# Mutations in a minibinder against ferric uptake regulation protein

The starting design is a 66-residue minibinder with no reliably predicted position on its target, the ferric uptake regulation protein of Campylobacteraceae. Nothing here has been measured in a laboratory: structures and changes in binding alike are computed.

Target sequence, possibly one domain of the protein: MVNDRVFTKFLNMIFPDSKDFPTRSAIIKILFYNKHLSTKMIKEIYEKQEKNSVNISTIYQTINLLEEKNLIKSINLKNVIYYELENGLRHDHLVCIKCGKIVEFIDNSFSSLEQNLGKIYEFNIEGRILILQGVCKKCQLS

Starting binder: SMRLIIFFEWRGRAYLANVDLRSGRPEPDNDAVVYDDDNNSLPILLGQLESAFPGMTPLMVFKYRQ

Modelled complex:
Amino acid sequence: MVNDRVFTKFLNMIFPDSKDFPTRSAIIKILFYNKHLSTKMIKEIYEKQEKNSVNISTIYQTINLLEEKNLIKSINLKNVIYYELENGLRHDHLVCIKCGKIVEFIDNSFSSLEQNLGKIYEFNIEGRILILQGVCKKCQLS
Amino acid sequence: SMRLIIFFEWRGRAYLANVDLRSGRPEPDNDAVVYDDDNNSLPILLGQLESAFPGMTPLMVFKYRQ
């Protein structure tokens, strides 16, 4: 799990002036650890957590800066916009053939094998599609 | 220019790697790994990280505009 030390390094990489903008930094931290947040939800979390008010305009300004950096995505659902940081990590999938349960996972052994195969067969590997099919524990017990 | 930040876990600790997707210039840090590489695709960078840090597990990746 990413701790506060590593988060602070991340924050300084994307915004080198982060020490000068503590409110903005706190809003980004809320978005880092939570998914699918409206601006109302961000405000509620901030005010509970910091025990201090925040202007909604500051939240929008922070979102706009993140958007300029390509770090945020949004979903409009029933006229409410929900935000989350854009995580581009490619996941592989484990699928239960009985109930259809899907587990997203990351295992670097497959990335290492992929790299080695690229070297052996002289391919510039640009991606993979890996789906492991099996039976989940719940379906094994029934 | 676009940069990539890769969060990963190795030997029970969290790290990050920060890579310039065009220039690959290293940015040294005690708890961050900067990978200077002409190959700019995420799968290649992940493979290089695994070679340098055997057994690492990727946690999150952010592609962002500097």

Each variant adds one mutation to the parent, the best binder so far, and is compared with it.

## F to A at position 62

What follows when F62, in the binder's fifth strand, is trimmed to alanine?

Result: Predicted affinity is about the same. Neither version settles convincingly on the target, so no contacts can show what removing the ring does.

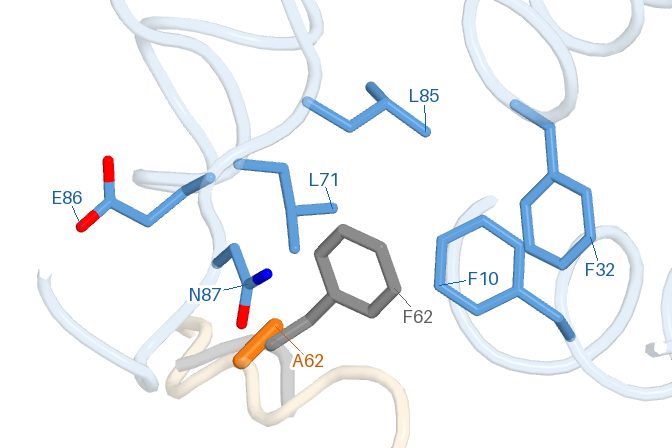
F to A at position 62, with the old side chain gray, the new one orange, and target F10, F32, L71, L85, E86 and N87 blue. Dashes in these pictures mark polar contacts in a single prediction; a bond that most other predictions lack is treated as absent in the text.

## F to N at position 62

How does a polar asparagine fare at the same position?

Result: The variant comes out behind in the prediction. Its placement is also uncertain, so contacts cannot explain the loss.

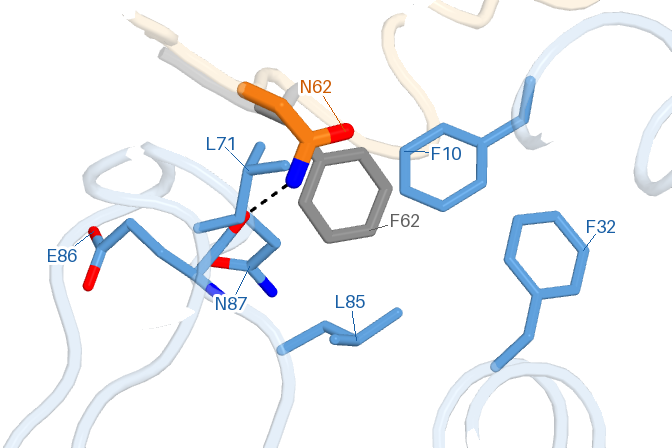
F to N at position 62, with target F10, F32, L71, L85, E86 and N87.

## D to E at position 37

What happens when this acidic loop residue grows by one carbon?

Result: Predicted affinity is far higher, and the variant becomes the parent. The binder now has a well-defined placement, in which E37 rests against target N3 and hydrogen-bonds to it. E37 also forms a salt bridge and a backbone hydrogen bond with target R5. The extra reach probably lets the carboxylate meet these polar partners.

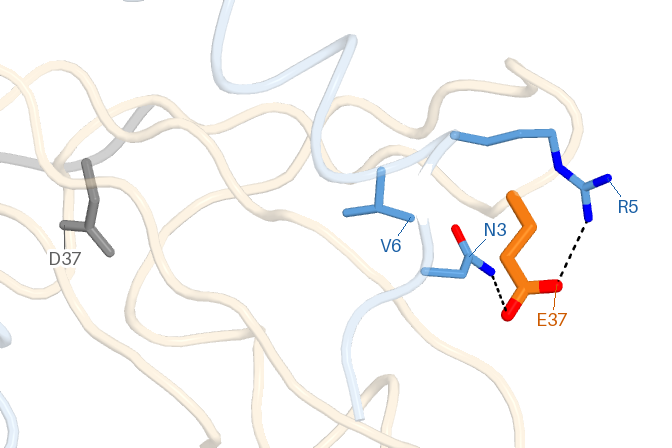
D to E at position 37, with the old binder overlaid on the new pose beside target N3, R5 and V6.

## V to I at position 61

Does a slightly larger branched side chain matter in the fifth strand?

Result: The prediction is essentially unchanged, and V61 stays. Both residues hydrogen-bond through their backbone to target N87 and G88 and lie against G88 and L89. The added carbon finds no new partner.

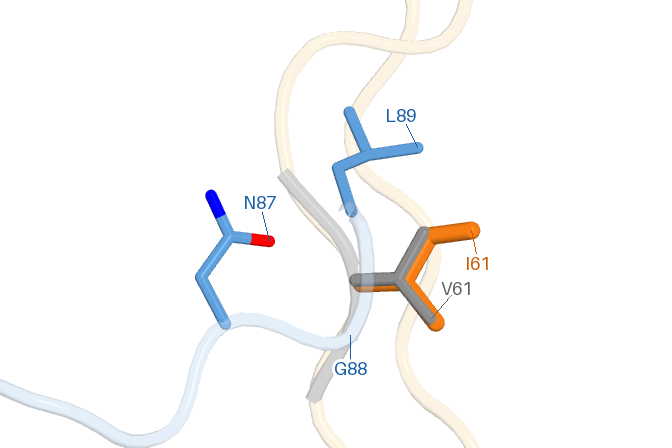
V to I at position 61, with target N87, G88 and L89.

## V to P at position 61

What does proline do at this strand position?

Result: The variant is predicted to bind more weakly. P61 still touches target L89, but the backbone bonds to N87 and G88 disappear, plausibly because proline lacks an amide hydrogen and distorts strands. Binder I5, P58 and K63 also lose contacts, although binder E9 gains a hold on target M1.

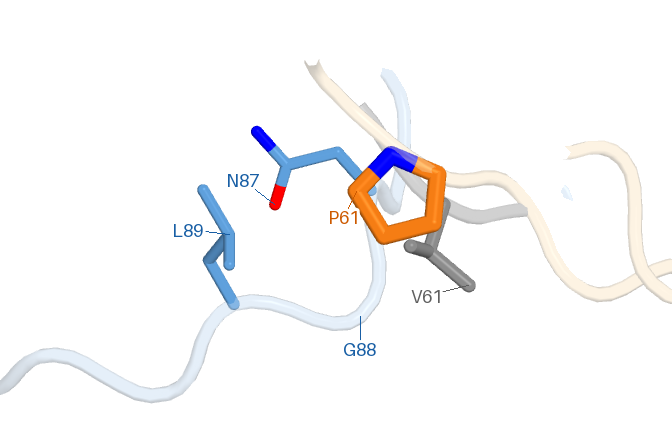
V to P at position 61, with target N87, G88 and L89.

## A to F at position 14

How does an aromatic ring compare with a methyl group in the second strand?

Result: The two come out about level in the prediction, so A14 remains. Alanine only grazes target M1, N3 and V6, whereas phenylalanine packs against M1 and N3. Binder L59 loses its contact with target M1, so the ring may simply trade one contact for another.

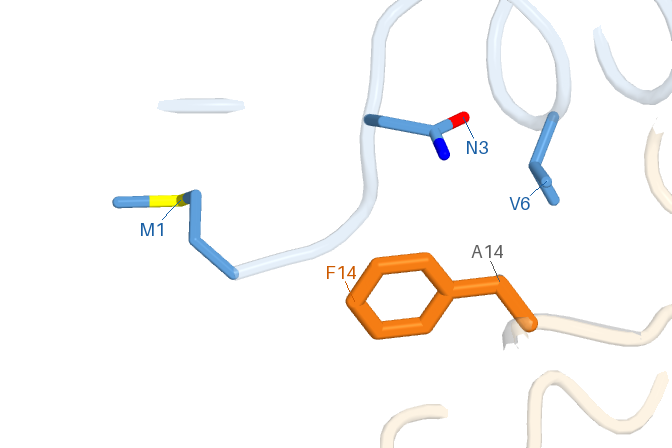
A to F at position 14, with the old binder overlaid on the new pose beside target M1, N3 and V6.

## L to K at position 16

What is the effect of a positive charge at this second-strand position?

Result: There is a large predicted loss. The parent's L16 nestles against target V6, F10 and M13, while the lysine variant cannot be placed reliably. Burying a charge against this nonpolar helix face is probably costly.

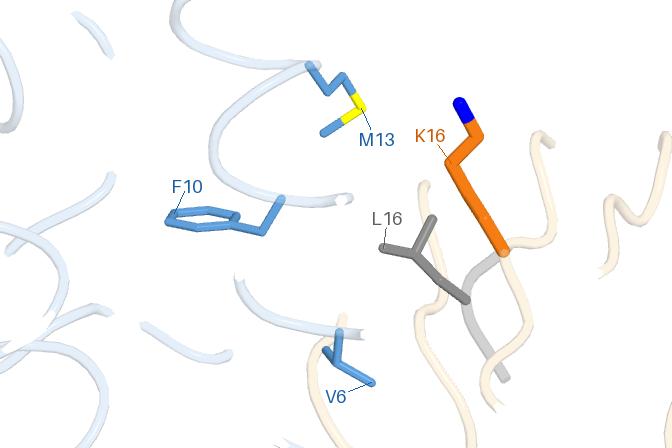
L to K at position 16, with target V6, F10 and M13.

## L to M at position 16

What if the same leucine becomes methionine, which is nonpolar but unbranched?

Result: Predicted affinity is lower. M16 retains contact with target M13 but not V6 or F10. Binder E37 loses its hydrogen bond to target N3 and salt bridge with R5, and binder F62 parts from target N87. Leucine's shape seems to matter as well as its hydrophobicity.

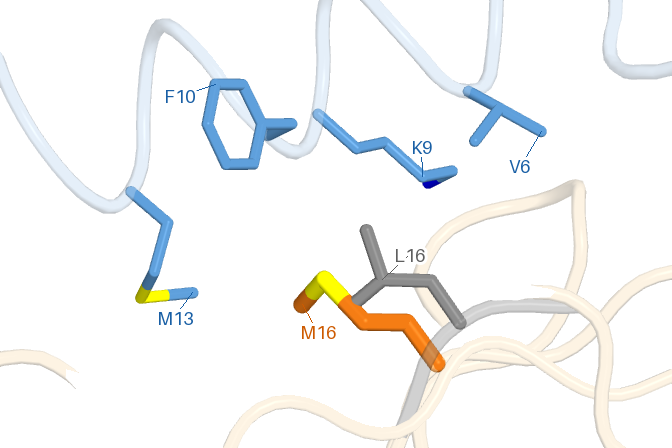
L to M at position 16, with target V6, K9, F10 and M13.

## D to L at position 38

How does the design respond when this loop aspartate becomes leucine?

Result: It falls behind the parent in the prediction. D38 only brushes target R5, and L38 has no lasting partner. Binder Y35 leaves target K9 and M13, and binder E37 loses its bond to target N3, though binder M2 now meets target N70. The aspartate may help position the surrounding loop.

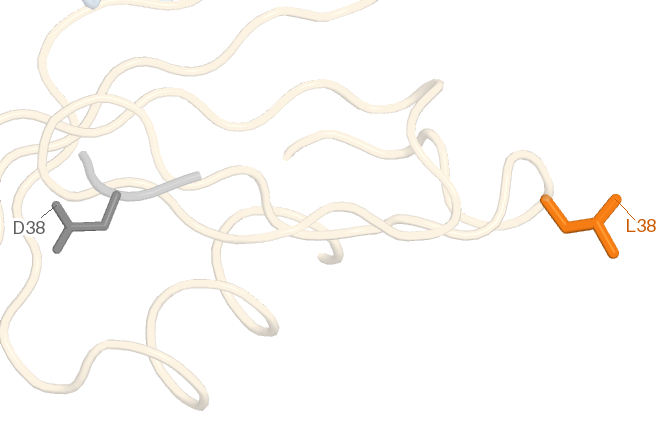
D to L at position 38, with the old binder overlaid on the new pose and no target residue near enough to draw.

## K to R at position 63

Does exchanging one basic residue for another in the fifth strand change anything?

Result: Predicted affinity hardly moves, and K63 is kept. Its backbone hydrogen bond to target N70 gives way to glancing contact with K69, N70 and L71. Neither side chain appears to contribute much.

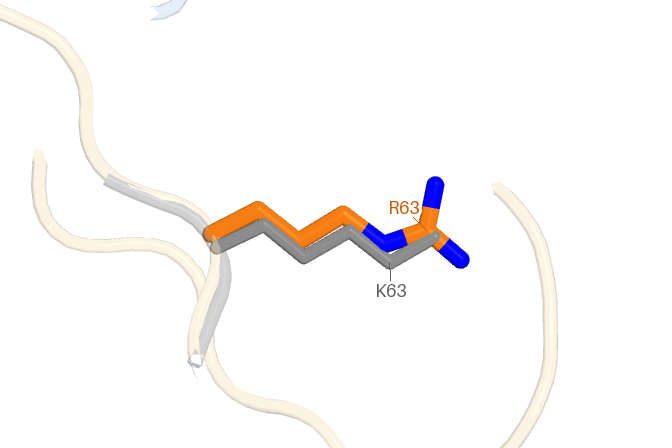
K to R at position 63, with no target residue near enough to draw.

## V to T at position 61

What comes of replacing valine with the similarly shaped but polar threonine?

Result: The prediction shows no clear change, so V61 stays. T61 preserves the backbone bonds to target N87 and G88 and the contact with L89, and its hydroxyl bonds to the G88 backbone. Binder E37 loses its salt bridge with target R5, which may offset that addition.

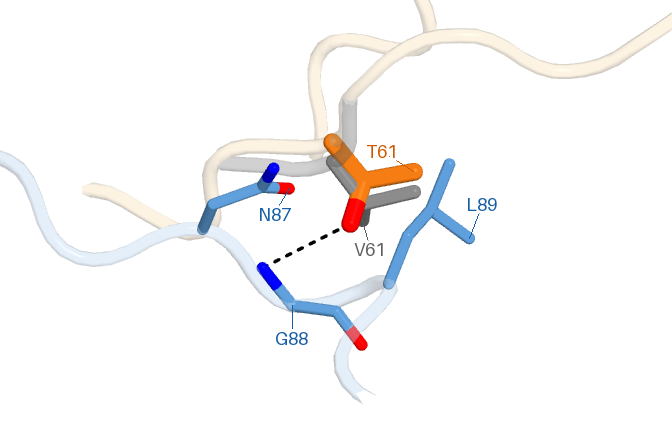
V to T at position 61, with target N87, G88 and L89.

## F to I at position 7

How does isoleucine fare in place of this first-strand ring?

Result: The variant is predicted to bind far more tightly and becomes the parent. F7 contacts target V2, V6, F10 and F32, while I7 keeps only V6 and F32. Binder E9 gains a bond to the backbone of target M1, and binder L59 reaches target V2; binder L16 and Y64 lose touch with target V6 and K69, respectively. A smaller, strand-favoring residue may seat better, but the contacts alone do not explain so large a gain.

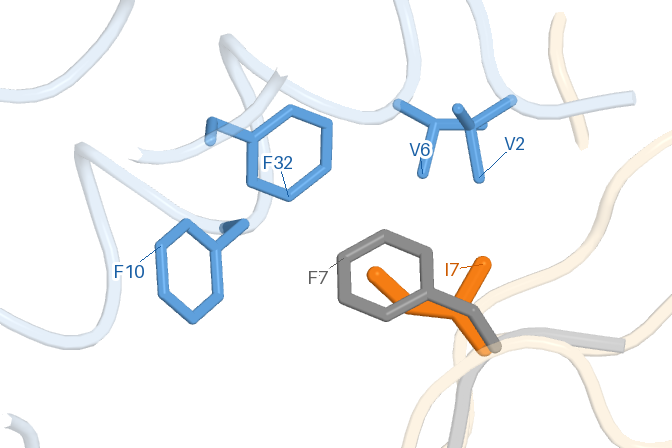
F to I at position 7, with target V2, V6, F10 and F32.

## D to Q at position 36

What happens when this third-strand aspartate becomes a longer, neutral glutamine?

Result: Predicted affinity is far lower. D36 merely skims target K9, and Q36 makes no persistent contact. Binder Y35 loses target K9 and M13, and binder D38 loses the salt bridge it makes with target R5 in this parent. New contacts from binder A14 and D29 do not compensate. The aspartate may act indirectly, through local shape or attraction to the basic target helix.

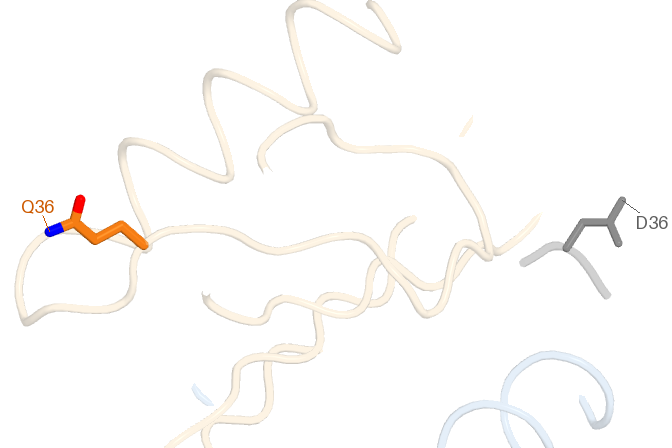
D to Q at position 36, with the old binder overlaid on the new pose and no target residue near enough to draw.

## P to L at position 58

Does it matter if this fifth-strand proline becomes leucine?

Result: The variant roughly ties with the parent in the prediction and is not carried forward. P58 has only faint contact with target L89, and L58 has no consistent partner, suggesting a peripheral position.

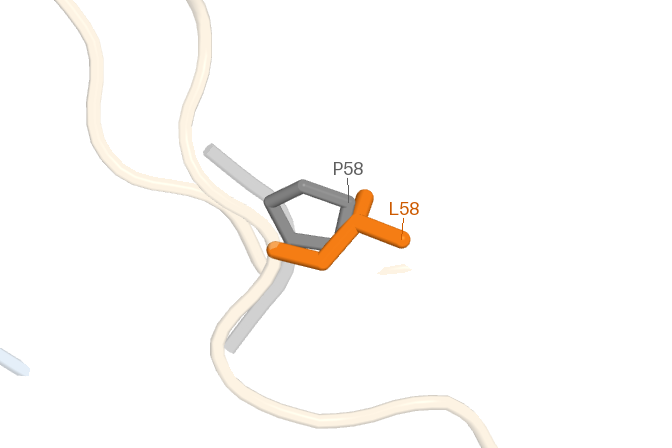
P to L at position 58, with no target residue near enough to draw.

## A to Q at position 14

What does a long amide side chain do in place of this second-strand alanine?

Result: It brings a predicted gain, and the variant becomes the parent. Where alanine scarcely reaches the target, Q14 hydrogen-bonds to the backbones of target M1 and N3 and the N3 side chain, and lies against V2 and N3. Binder I7, L16 and F62 gain packing, while binder E9, L59 and R65 give up some contacts. Since phenylalanine makes little difference here in an earlier parent, hydrogen bonding is a likelier cause than bulk.

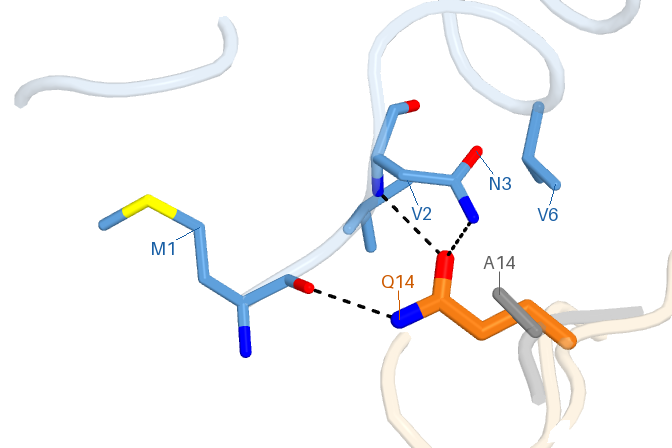
A to Q at position 14, with target M1, V2, N3 and V6.

## R to W at position 65

How does tryptophan compare with arginine late in the fifth strand?

Result: Predicted affinity is much the same, and R65 stays. Both residues lean on target K69 and pair with its backbone. Tryptophan exchanges arginine's bond to the backbone of target E68 for a further backbone bond to K69, apparently an even trade.

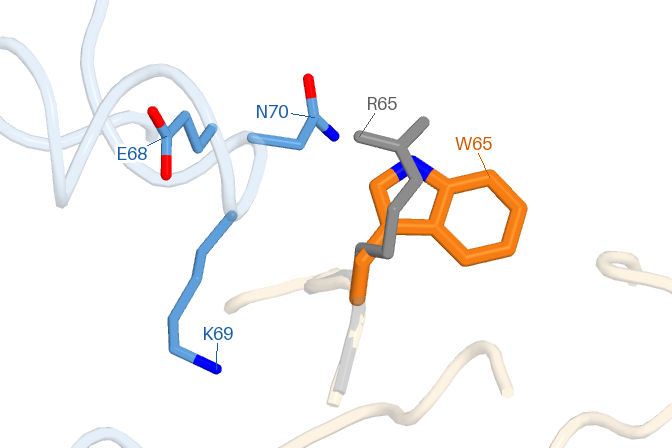
R to W at position 65, with target E68, K69 and N70.

## E to M at position 37

What follows when this loop glutamate becomes methionine, similar in length but uncharged?

Result: The variant is predicted to bind far more weakly. The hydrogen bond to target N3 vanishes, and M37 finds no stable substitute. Binder Y35 loses target K9 and M13, and binder D38 loses its salt bridge with target R5. Together with the aspartate comparison, this suggests that both reach and a carboxylate matter.

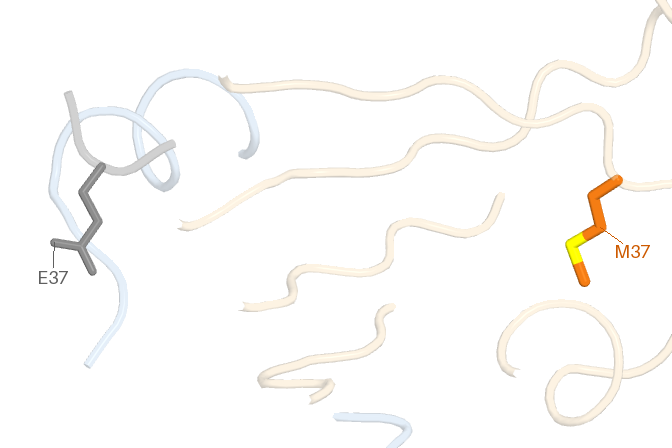
E to M at position 37, with the old binder overlaid on the new pose and no target residue near enough to draw.

## The best design and what the target wants

The best design carries D to E at position 37, F to I at position 7 and A to Q at position 14. It comes out far ahead of the start in the prediction, with a confidently modelled interface.

Final binder: SMRLIIIFEWRGRQYLANVDLRSGRPEPDNDAVVYDEDNNSLPILLGQLESAFPGMTPLMVFKYRQ

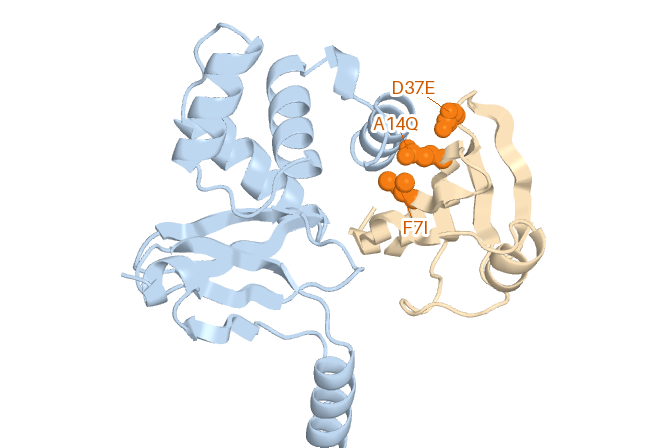
The whole final complex, with the target pale blue, the binder pale orange and side chains that differ from the start as orange spheres.

The predictions favor nonpolar side chains against the target's hydrophobic surface, particularly branched ones at binder positions 7 and 16. There, isoleucine meets target V2, V6 and F32, and leucine covers target V6, K9, F10 and M13. Binder I5, M60, F62 and Y64 extend this patch, though no variant tests their contribution in a well-placed parent.

Near the target's N-terminus, the predictions favor polar groups with enough reach: glutamine at binder position 14 and glutamate at 37, both bonding to target N3. They also favor keeping binder D36 and D38, with D38 paired to target R5 and nearby binder Y35 resting on target K9 and M13. Position 61 accepts valine, isoleucine or threonine, all of which preserve backbone bonds to target N87 and G88.

The changes to avoid, by these predictions, are lysine or methionine at binder position 16, proline at 61, asparagine at 62, and neutral replacements in the acidic run from 36 to 38.